# A minibinder against a pyruvate kinase C-terminal domain

The edge of a β-sheet poses a double chemical problem: its backbone needs hydrogen-bond partners, while the nonpolar side chains on either face need shelter from water. The site considered here is such an edge, flanked by a helix and partly charged loops, on a pyruvate kinase C-terminal domain-containing protein from a Chloroflexota bacterium. Every verdict on binding, like every structure, comes from prediction rather than measurement.

Target sequence: MAQTLRIFGEGMKVCVEIALMAADAGLVRVGEPCIAIAGTGRGADTAVVLAPAHVQQFFDLRVMEVLAKPRLG

Starting binder, 93 residues: DDIKDIIREALKVLVDLVGDEDDELDITEDTIDSIVEIVQALVKAAPEDKEEAEEIEEELEKKFPGLEVVVMVVDDGDGDGAIVILQPKKPNQ

Folding the sequences together gives this model.
């Protein structure tokens, strides 16, 4: 499921995957905005505003705003 | 540094999200600068394990007590990445 998000880069995929896992673990609240920042050894390359969702309701997750992502190519 | 600018912009968006949470939340430029440095260091040198990630979570929550913080190591085969999630706390938790 999250593999499709790789078209936006690995950082986007990871932000969504971890938001889903965190919501299922009760670490973040579902449906309420949060900031997710993902990076590699070269630093932060992806920052998004998300509304988390549980894994079983994957399509309820919203990428509300993309603040930064790498230029792919 | 572009990395610091990205982190700073994200934190300013988060401050806007917390707009009704102004009692314990200290949203000064000094506080933002402190968090930017911690997050930048985290994404450049990802935590080695879950316990190190938890220490960074606690430090960020201390610096910005109105936030729920999740820090996780991203396993891309070489253990070379991290993610930070920041979510405003509800007022009456």
């Amino acid at each position: 499921m999250a593999q499709t998000l790789r078209i936006f880069g690995e950082g986007m995929k990871v932000c969504v995957e971890i938001a889903l896992m965190a919501a299922d673990a009760g670490l973040v609240r579902v449906g309420e905005p949060c900031i997710a920042i993902a990076g590699t050894g070269r630093g932060a390359d992806t920052a998004v505003v998300l509304a988390p969702a549980h894994v079983q309701q994957f399509f309820d997750l919203r990428v509300m705003e993309v603040l930064a992502k790498p230029r792919l190519g | 540094d572009d990395i610091k600018d990205i982190i700073r912009e994200a934190l300013k968006v988060l401050v806007d999200l917390v707009g009704d949470e102004d009692d314990e939340l200290d949203i000064t430029e000094d506080t933002i600068d402190s968090i930017v440095e911690i997050v930048q260091a985290l994404v450049k040198a990802a935590p080695e394990d879950k316990e190190e990630a938890e220490e960074i979570e606690e430090e960020l929550e201390k610096k910005f007590p109105g936030l729920e913080v999740v820090v996780m190591v991203v396993d891309d085969g070489d253990g070379d990445g991290a993610i930070v999630i920041l979510q405003p706390k509800k007022p009456n938790q």

Strand 2 of the binder pairs with the target's sheet, with A82, V84 and L86 making backbone hydrogen bonds to target G39, I37 and I35. Strand 1 and two helices surround this pairing. Mutations are always in the binder, and target residues are marked as such. Each mutant is built on and compared with the current lead, initially the starting binder.

## Helix 1 and the rim of the site

In the mutant carrying A10->L, L17->E and V70->I, predicted recognition of the target is poorer than in the current lead. L10 keeps alanine's contact with target I35 and adds target A47, V49 and L67, while E17 and I70 stay against target P33 and L27, respectively. The leucine may crowd the sheet, or the glutamate may sit badly on a nonpolar proline ring.

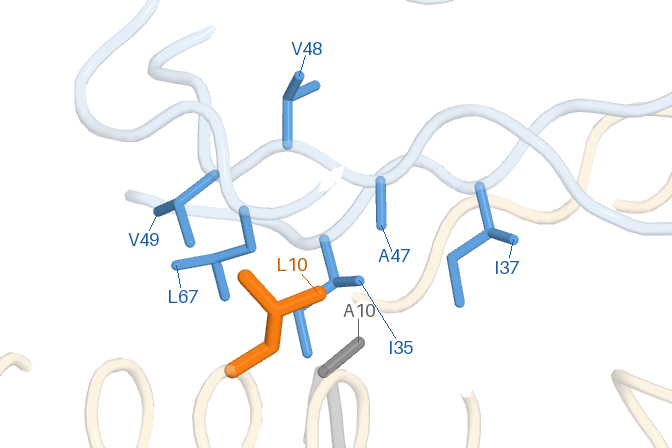
A10->L near target I35, A47, V49 and L67, with the old side chain gray, the new one orange and target residues blue. Only one of the repeated predictions is pictured each time, with dashes for its possible hydrogen bonds; some don't hold up in repeat predictions, and the text doesn't count them.

For E68->K with K90->P, the prediction is that binding is flat, and the lead stays. K68 rests on target L27, which the glutamate only grazed. P90 remains against target R29 but gives up the salt bridge to target E32. That bridge may be worth little, or its loss may be offset by removing a positive charge beside the arginine.

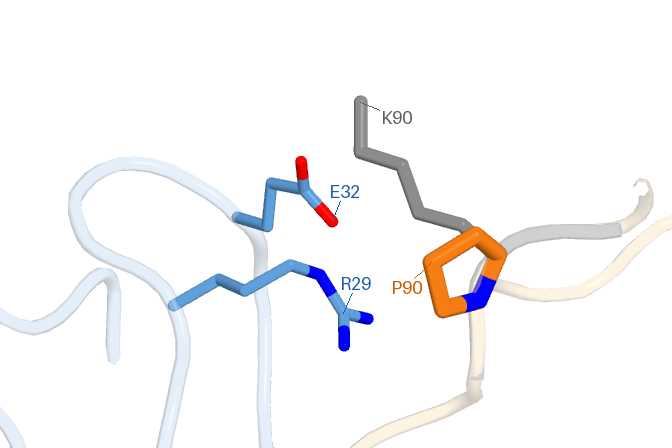
K90->P beside target R29 and E32.

## Strand 2 along the sheet edge

Incorporating I7->Y, E68->D and I85->F is expected to reduce affinity. Y7 gains a contact with target I37, and D68 forms a salt bridge with target R29. F85 keeps target I18, A19 and A36 but trades target C34 for V28. A rigid ring may fit this space between helix and sheet less well than isoleucine, outweighing the new contacts.

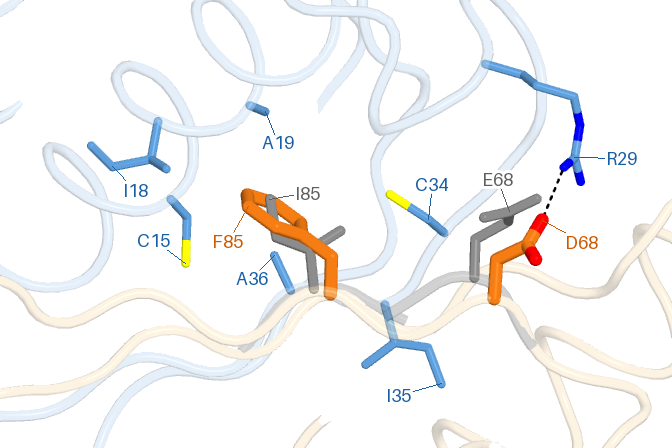
I85->F and E68->D with target I18, A19, R29, C34 and A36.

With V84->F and Q87->E, modelled affinity appears far lower than the current lead's. Position 84 loses its backbone bond to target I37, and A82 loses its bond to target G39. Q87 had hydrogen-bonded to the backbone of target R29 and E32, whereas E87 merely puts a negative charge near target E32. Both the strand pairing and its polar anchor seem to suffer.

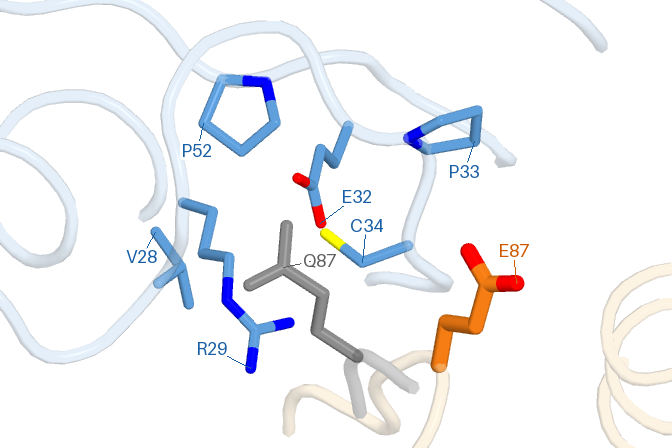
Q87->E among target V28, R29, E32 and C34.

A82->G and P88->A may render the binder less potent at binding, according to the prediction. Both positions keep their backbone hydrogen bonds, to target G39 and R29 respectively, so the contacts do not explain the drop. Each mutation does allow more backbone freedom, which could make the bound shape costlier to adopt.

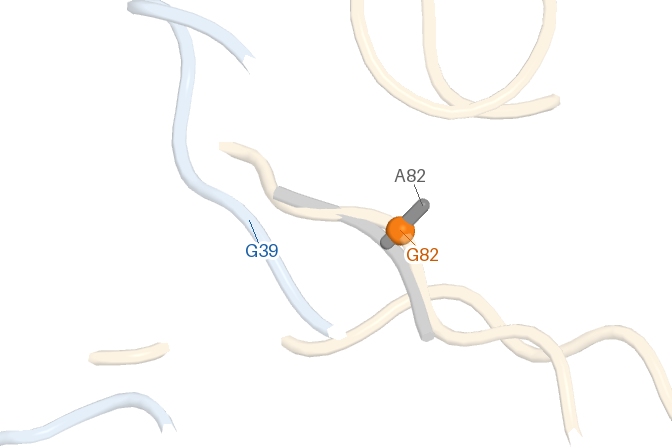
A82->G next to target G39.

In the A82->E, I85->Y and K90->W mutant, computed recognition is far poorer. E82 keeps its backbone bond, and W90 replaces the salt bridge to target E32 with a hydrogen bond. Y85 leaves target C34 and hydrogen-bonds to the backbone of target C15 and A19. Those bonds may not repay the burial of a bulky, polar-tipped ring in a nonpolar pocket.

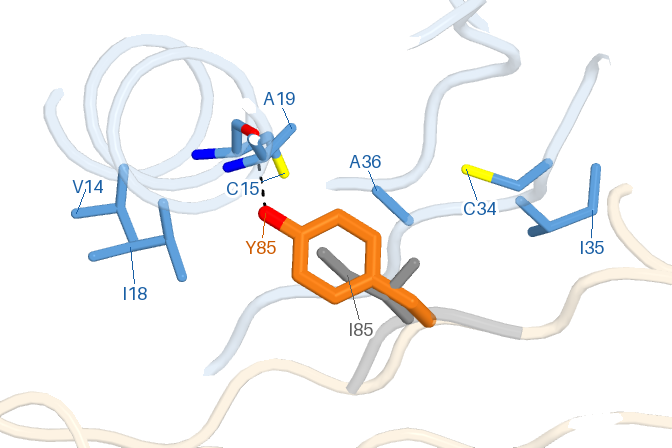
I85->Y with target C15, I18, A19, C34 and A36.

The computed call for V43->K, L86->Y and Q87->D is that binding is down. K43 retains target G43 but leaves target G39 and A44, and neither Y86 nor D87 holds a lasting contact. The binder shifts, gaining helix 1 contacts while losing backbone bonds to target I35 and G39. The new packing apparently cannot replace the strand pairing and the glutamine's bonds.

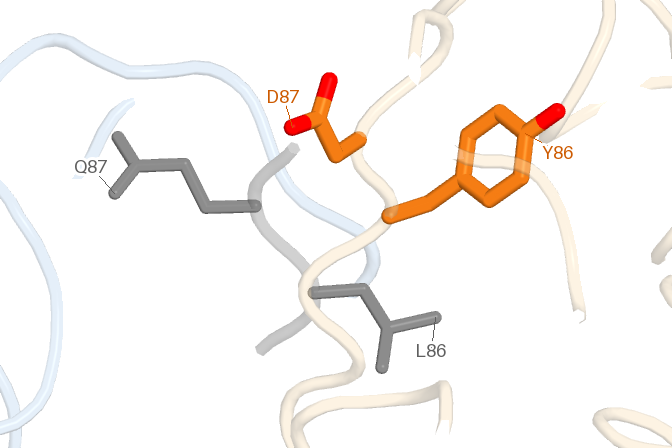
Q87->D and L86->Y, with the old binder laid onto the new pose and no target residue near enough to draw.

Introducing G81->N, I85->P and L86->W is predicted to reduce affinity sharply. The binder can no longer be placed reliably on the target, so its new contacts are unknown. Proline is a plausible culprit, since it lacks a backbone NH and would distort the strand between the residues that pair with target I37 and I35.

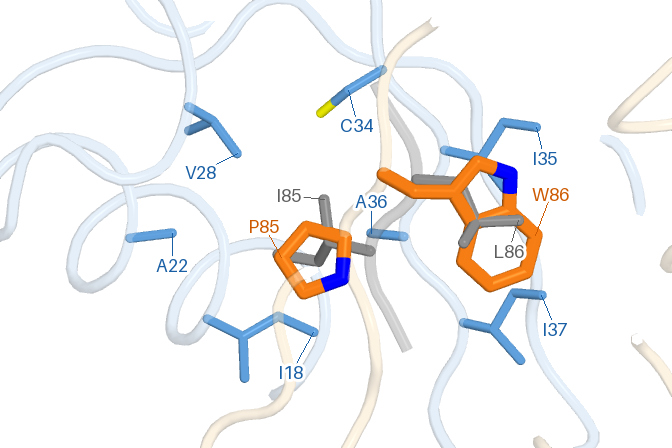
I85->P and L86->W with target I18, C34, I35, A36 and I37.

## The strands beside the target helix

The G81->N, I83->F and L86->F mutant seems to match the current lead in predicted affinity and is not kept. N81, like the glycine, only skims the loop around target T40. F83 holds target V14, I18 and A38 but drops target C15. F86 keeps its backbone bond and adds packing against target I37, while A82 loses its bond to target G39. Gains and losses may cancel.

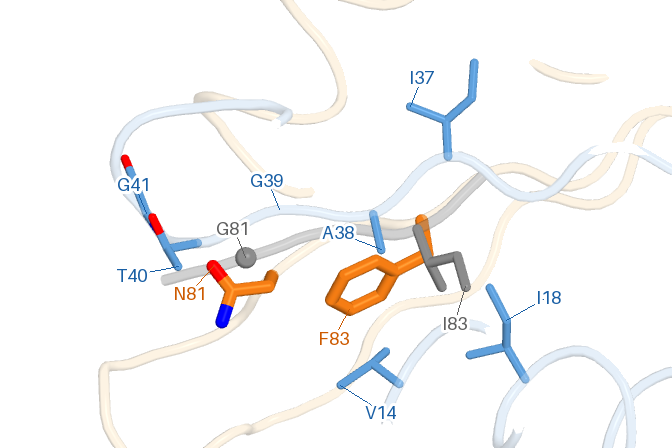
I83->F and G81->N near target V14, I18, A38, G39 and T40.

V70->T, I85->V and Q87->N are expected to leave the binder far less potent, and no dependable bound arrangement emerges. Threonine adds polarity where valine met target L27, V85 offers less bulk to the pocket by target I18, and asparagine may be too short to reach the target backbone as glutamine did. Any of these could contribute.

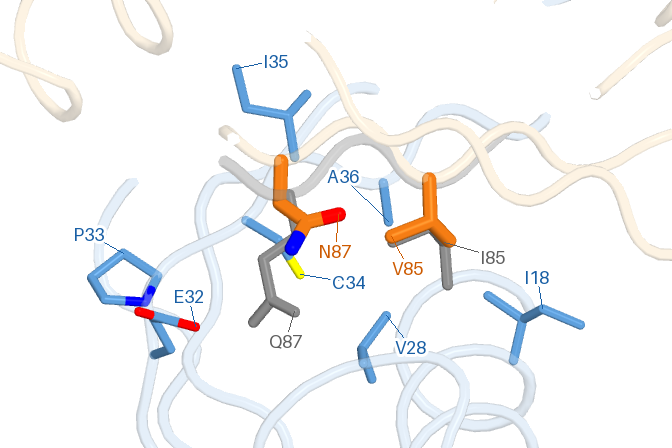
I85->V and Q87->N with target I18, V28, E32, C34 and A36.

With A10->N and I83->W, modelled recognition is poorer than in the current lead. N10 touches target L67 in place of I35. W83 leaves target C15 and I18 and reaches toward target G39, T40 and G43. The binder shifts and A82 loses its backbone bond, suggesting that tryptophan is too large here, although the polar asparagine may also cost something.

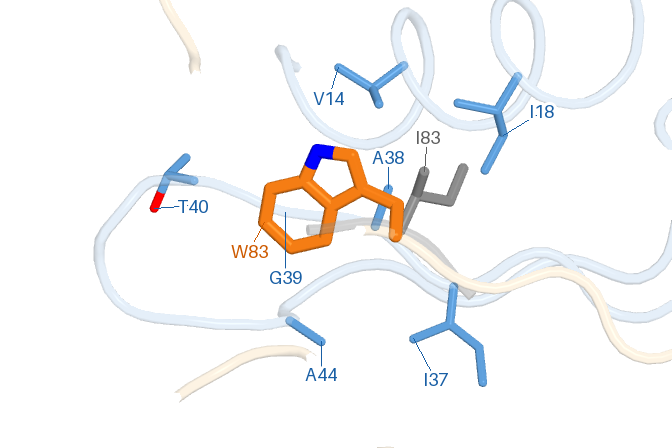
I83->W among target V14, I18, A38, G39 and T40.

For M72->S with G81->Y, predicted binding is up, and this mutant becomes the current lead. Glycine only brushed target G39 and T40. Y81 lies against both, as well as target E10, G11, V14, A38 and D45, and hydrogen-bonds to that aspartate. S72 keeps methionine's contact with target I18, which V74 now also reaches. A ring filling vacant space with its hydroxyl satisfied is the likely explanation, but neither mutation is tested alone.

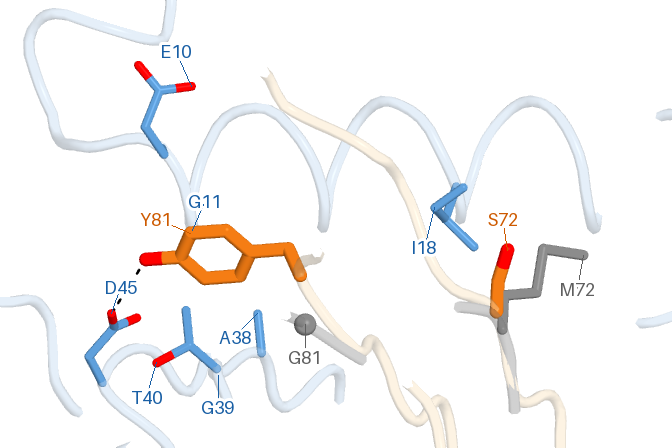
G81->Y and M72->S with target E10, G11, I18, A38, G39, T40 and D45.

Adding E9->W and I83->L to this lead is computed to reduce affinity. W9 meets target L67, as the glutamate did. L83 adds target C15 and A38 to isoleucine's contacts, but Y81 loses its packing against target D45. The reshaped side chain may disturb the nearby tyrosine.

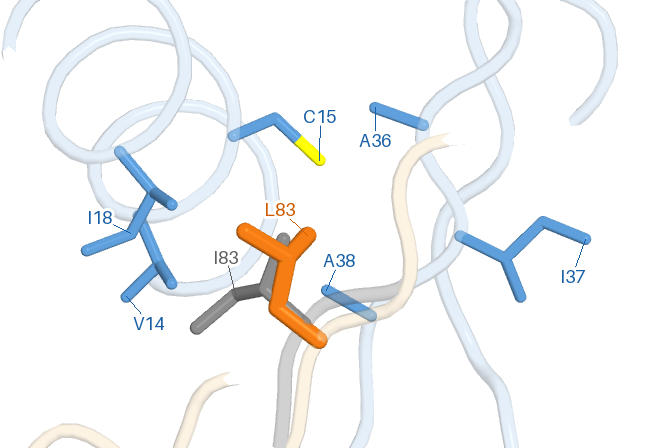
I83->L beside target V14, C15, I18 and A38.

## The end of strand 2 and the charged target loop

The E9->R, L86->V and Q87->H mutant appears to have far lower predicted affinity than the current lead. R9 scarcely reaches target L67, while V86 preserves the backbone bond to target I35. H87 retains only target C34, losing the hydrogen bonds to target R29 and E32. Losing that anchor is probably the main cost.

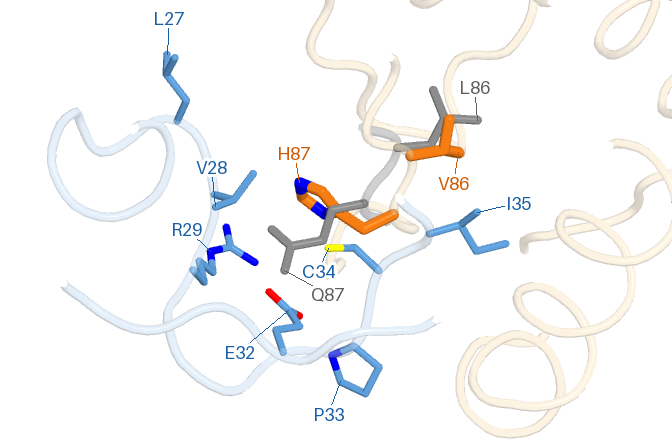
Q87->H and L86->V near target V28, R29, E32, C34 and I35.

E68->M and K90->Y are predicted to leave the binder about equally potent, so the lead is unchanged. M68 settles against target L27, which the glutamate hardly met. Y90 makes only glancing contact with the target loop, like the lysine in this lead. Both positions seem peripheral.

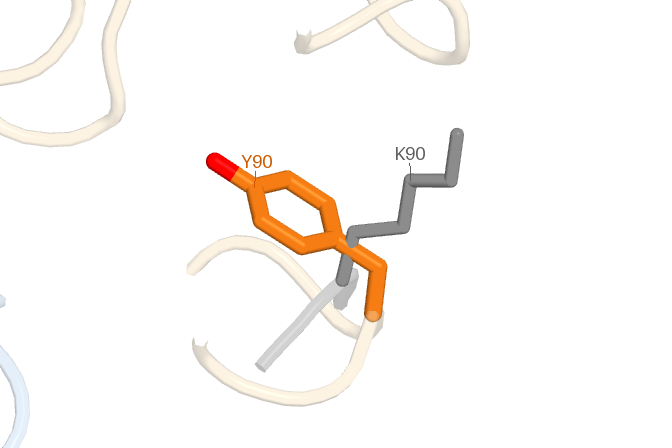
K90->Y, with no target residue near enough to draw.

In the L14->Q, Q87->L and K89->Y mutant, computed recognition is far poorer, and no trustworthy complex results. K89 had little contact to lose. Q14, however, puts a polar group where leucine covered target I35, and the L87 side chain cannot hydrogen-bond to the target loop. Either mismatch could be responsible.

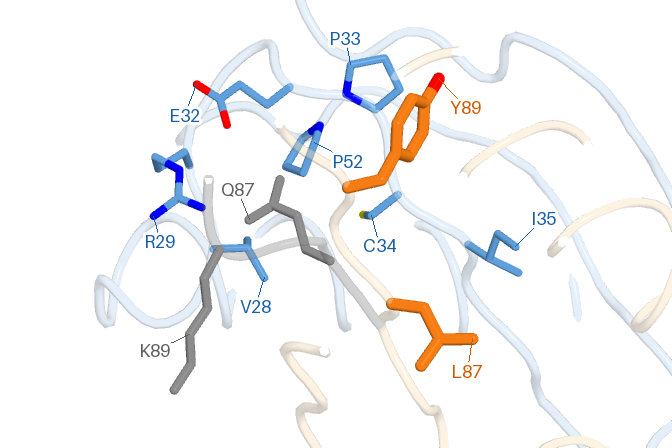
Q87->L and K89->Y with target V28, R29, E32 and C34.

## The binder helices and the neighbouring strand

The prediction for I6->A, P47->V and I85->L is that binding is up, and all three pass into the current lead. A6 touches target L67 in place of target A44, D45 and A68, and helix 1 rearranges its contacts, with L11 gaining target I35. V47 meets target T40 and G41, where proline had no stable contact. L85 keeps target I18, C34 and A36 but loses target A19. Better-seated helices may explain the gain, though the credit cannot be divided.

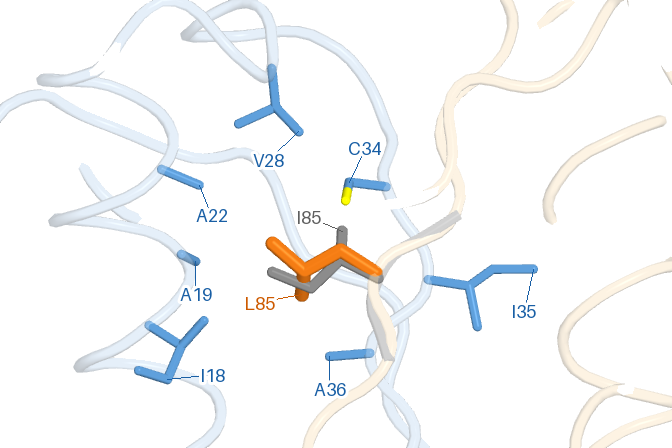
I85->L among target I18, A19, C34 and A36.

Incorporating V13->T, D23->L and A82->G is not expected to alter affinity appreciably, and the lead stands. T13 still touches target V49, position 23 still has no steady partner, and G82 keeps the backbone bond to target G39. Glycine thus seems tolerable here, hinting that its earlier companion, P88->A, contributed to that mutant's decline.

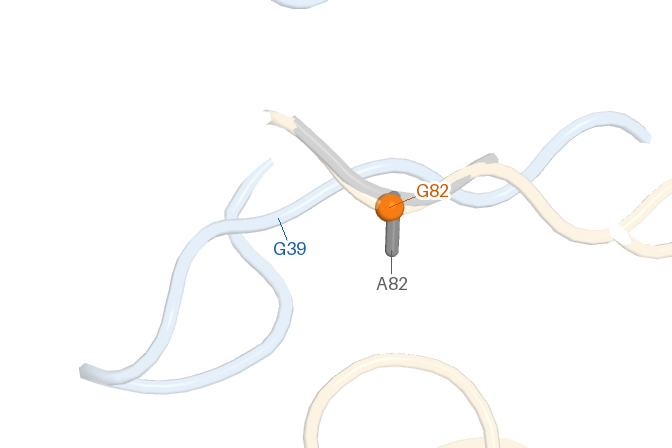
A82->G alongside target G39.

With L14->F and L17->R, modelled affinity seems lower than the current lead's. F14 covers target P33 and I35 just as leucine did, while R17 keeps target P33 but loses target M64. A10 also parts from target L67. Extra bulk or charge may unsettle helix 1 on this nonpolar face.

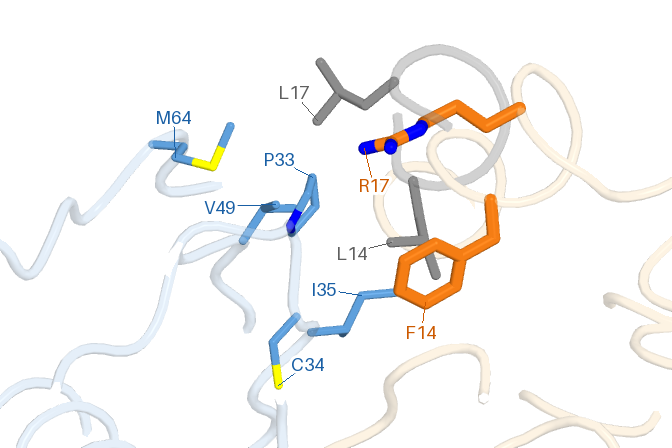
L14->F and L17->R near target P33, I35, V49 and M64.

## The interface as a whole

The best design overall carries I6->A, P47->V, M72->S, G81->Y and I85->L. It is predicted to bind far better than the starting binder, with a confidently modelled interface.

Final sequence: DDIKDAIREALKVLVDLVGDEDDELDITEDTIDSIVEIVQALVKAAVEDKEEAEEIEEELEKKFPGLEVVVSVVDDGDGDYAIVLLQPKKPNQ

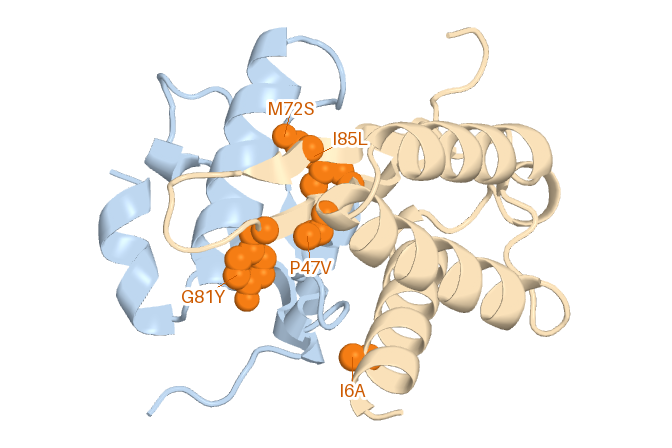
The whole final complex, with the target pale blue, the binder pale orange and side chains that differ from the start as orange spheres.

The predictions favor an intact strand pairing, from binder positions 82, 84 and 86 to target G39, I37 and I35, held by a polar side chain at each end. At one end, Y81 packs between the target's helix and loop and hydrogen-bonds to target D45. At the other, Q87 bonds to the backbone of target R29 and E32. Every mutant replacing that glutamine fares worse, although each also carries other mutations.

Between these anchors, the predictions favor medium-sized aliphatic side chains: isoleucine at binder position 83 against target V14 and I18, and leucine or isoleucine at 85 against target I18, C34 and A36. On the other face, they favor nonpolar helix residues, with A6, A10, L11, L14 and L17 covering target P33, I35, M64 and L67, and V47 reaching target T40 and G41. Binder positions 68 and 90 look permissive.

The changes to avoid, judged from mutations made in combination, are aromatics, proline or valine at binder position 85, phenylalanine at 84, tryptophan or leucine at 83, and charge at 17. Added contacts generally do not raise predicted affinity when the strand pairing or either anchor gives way.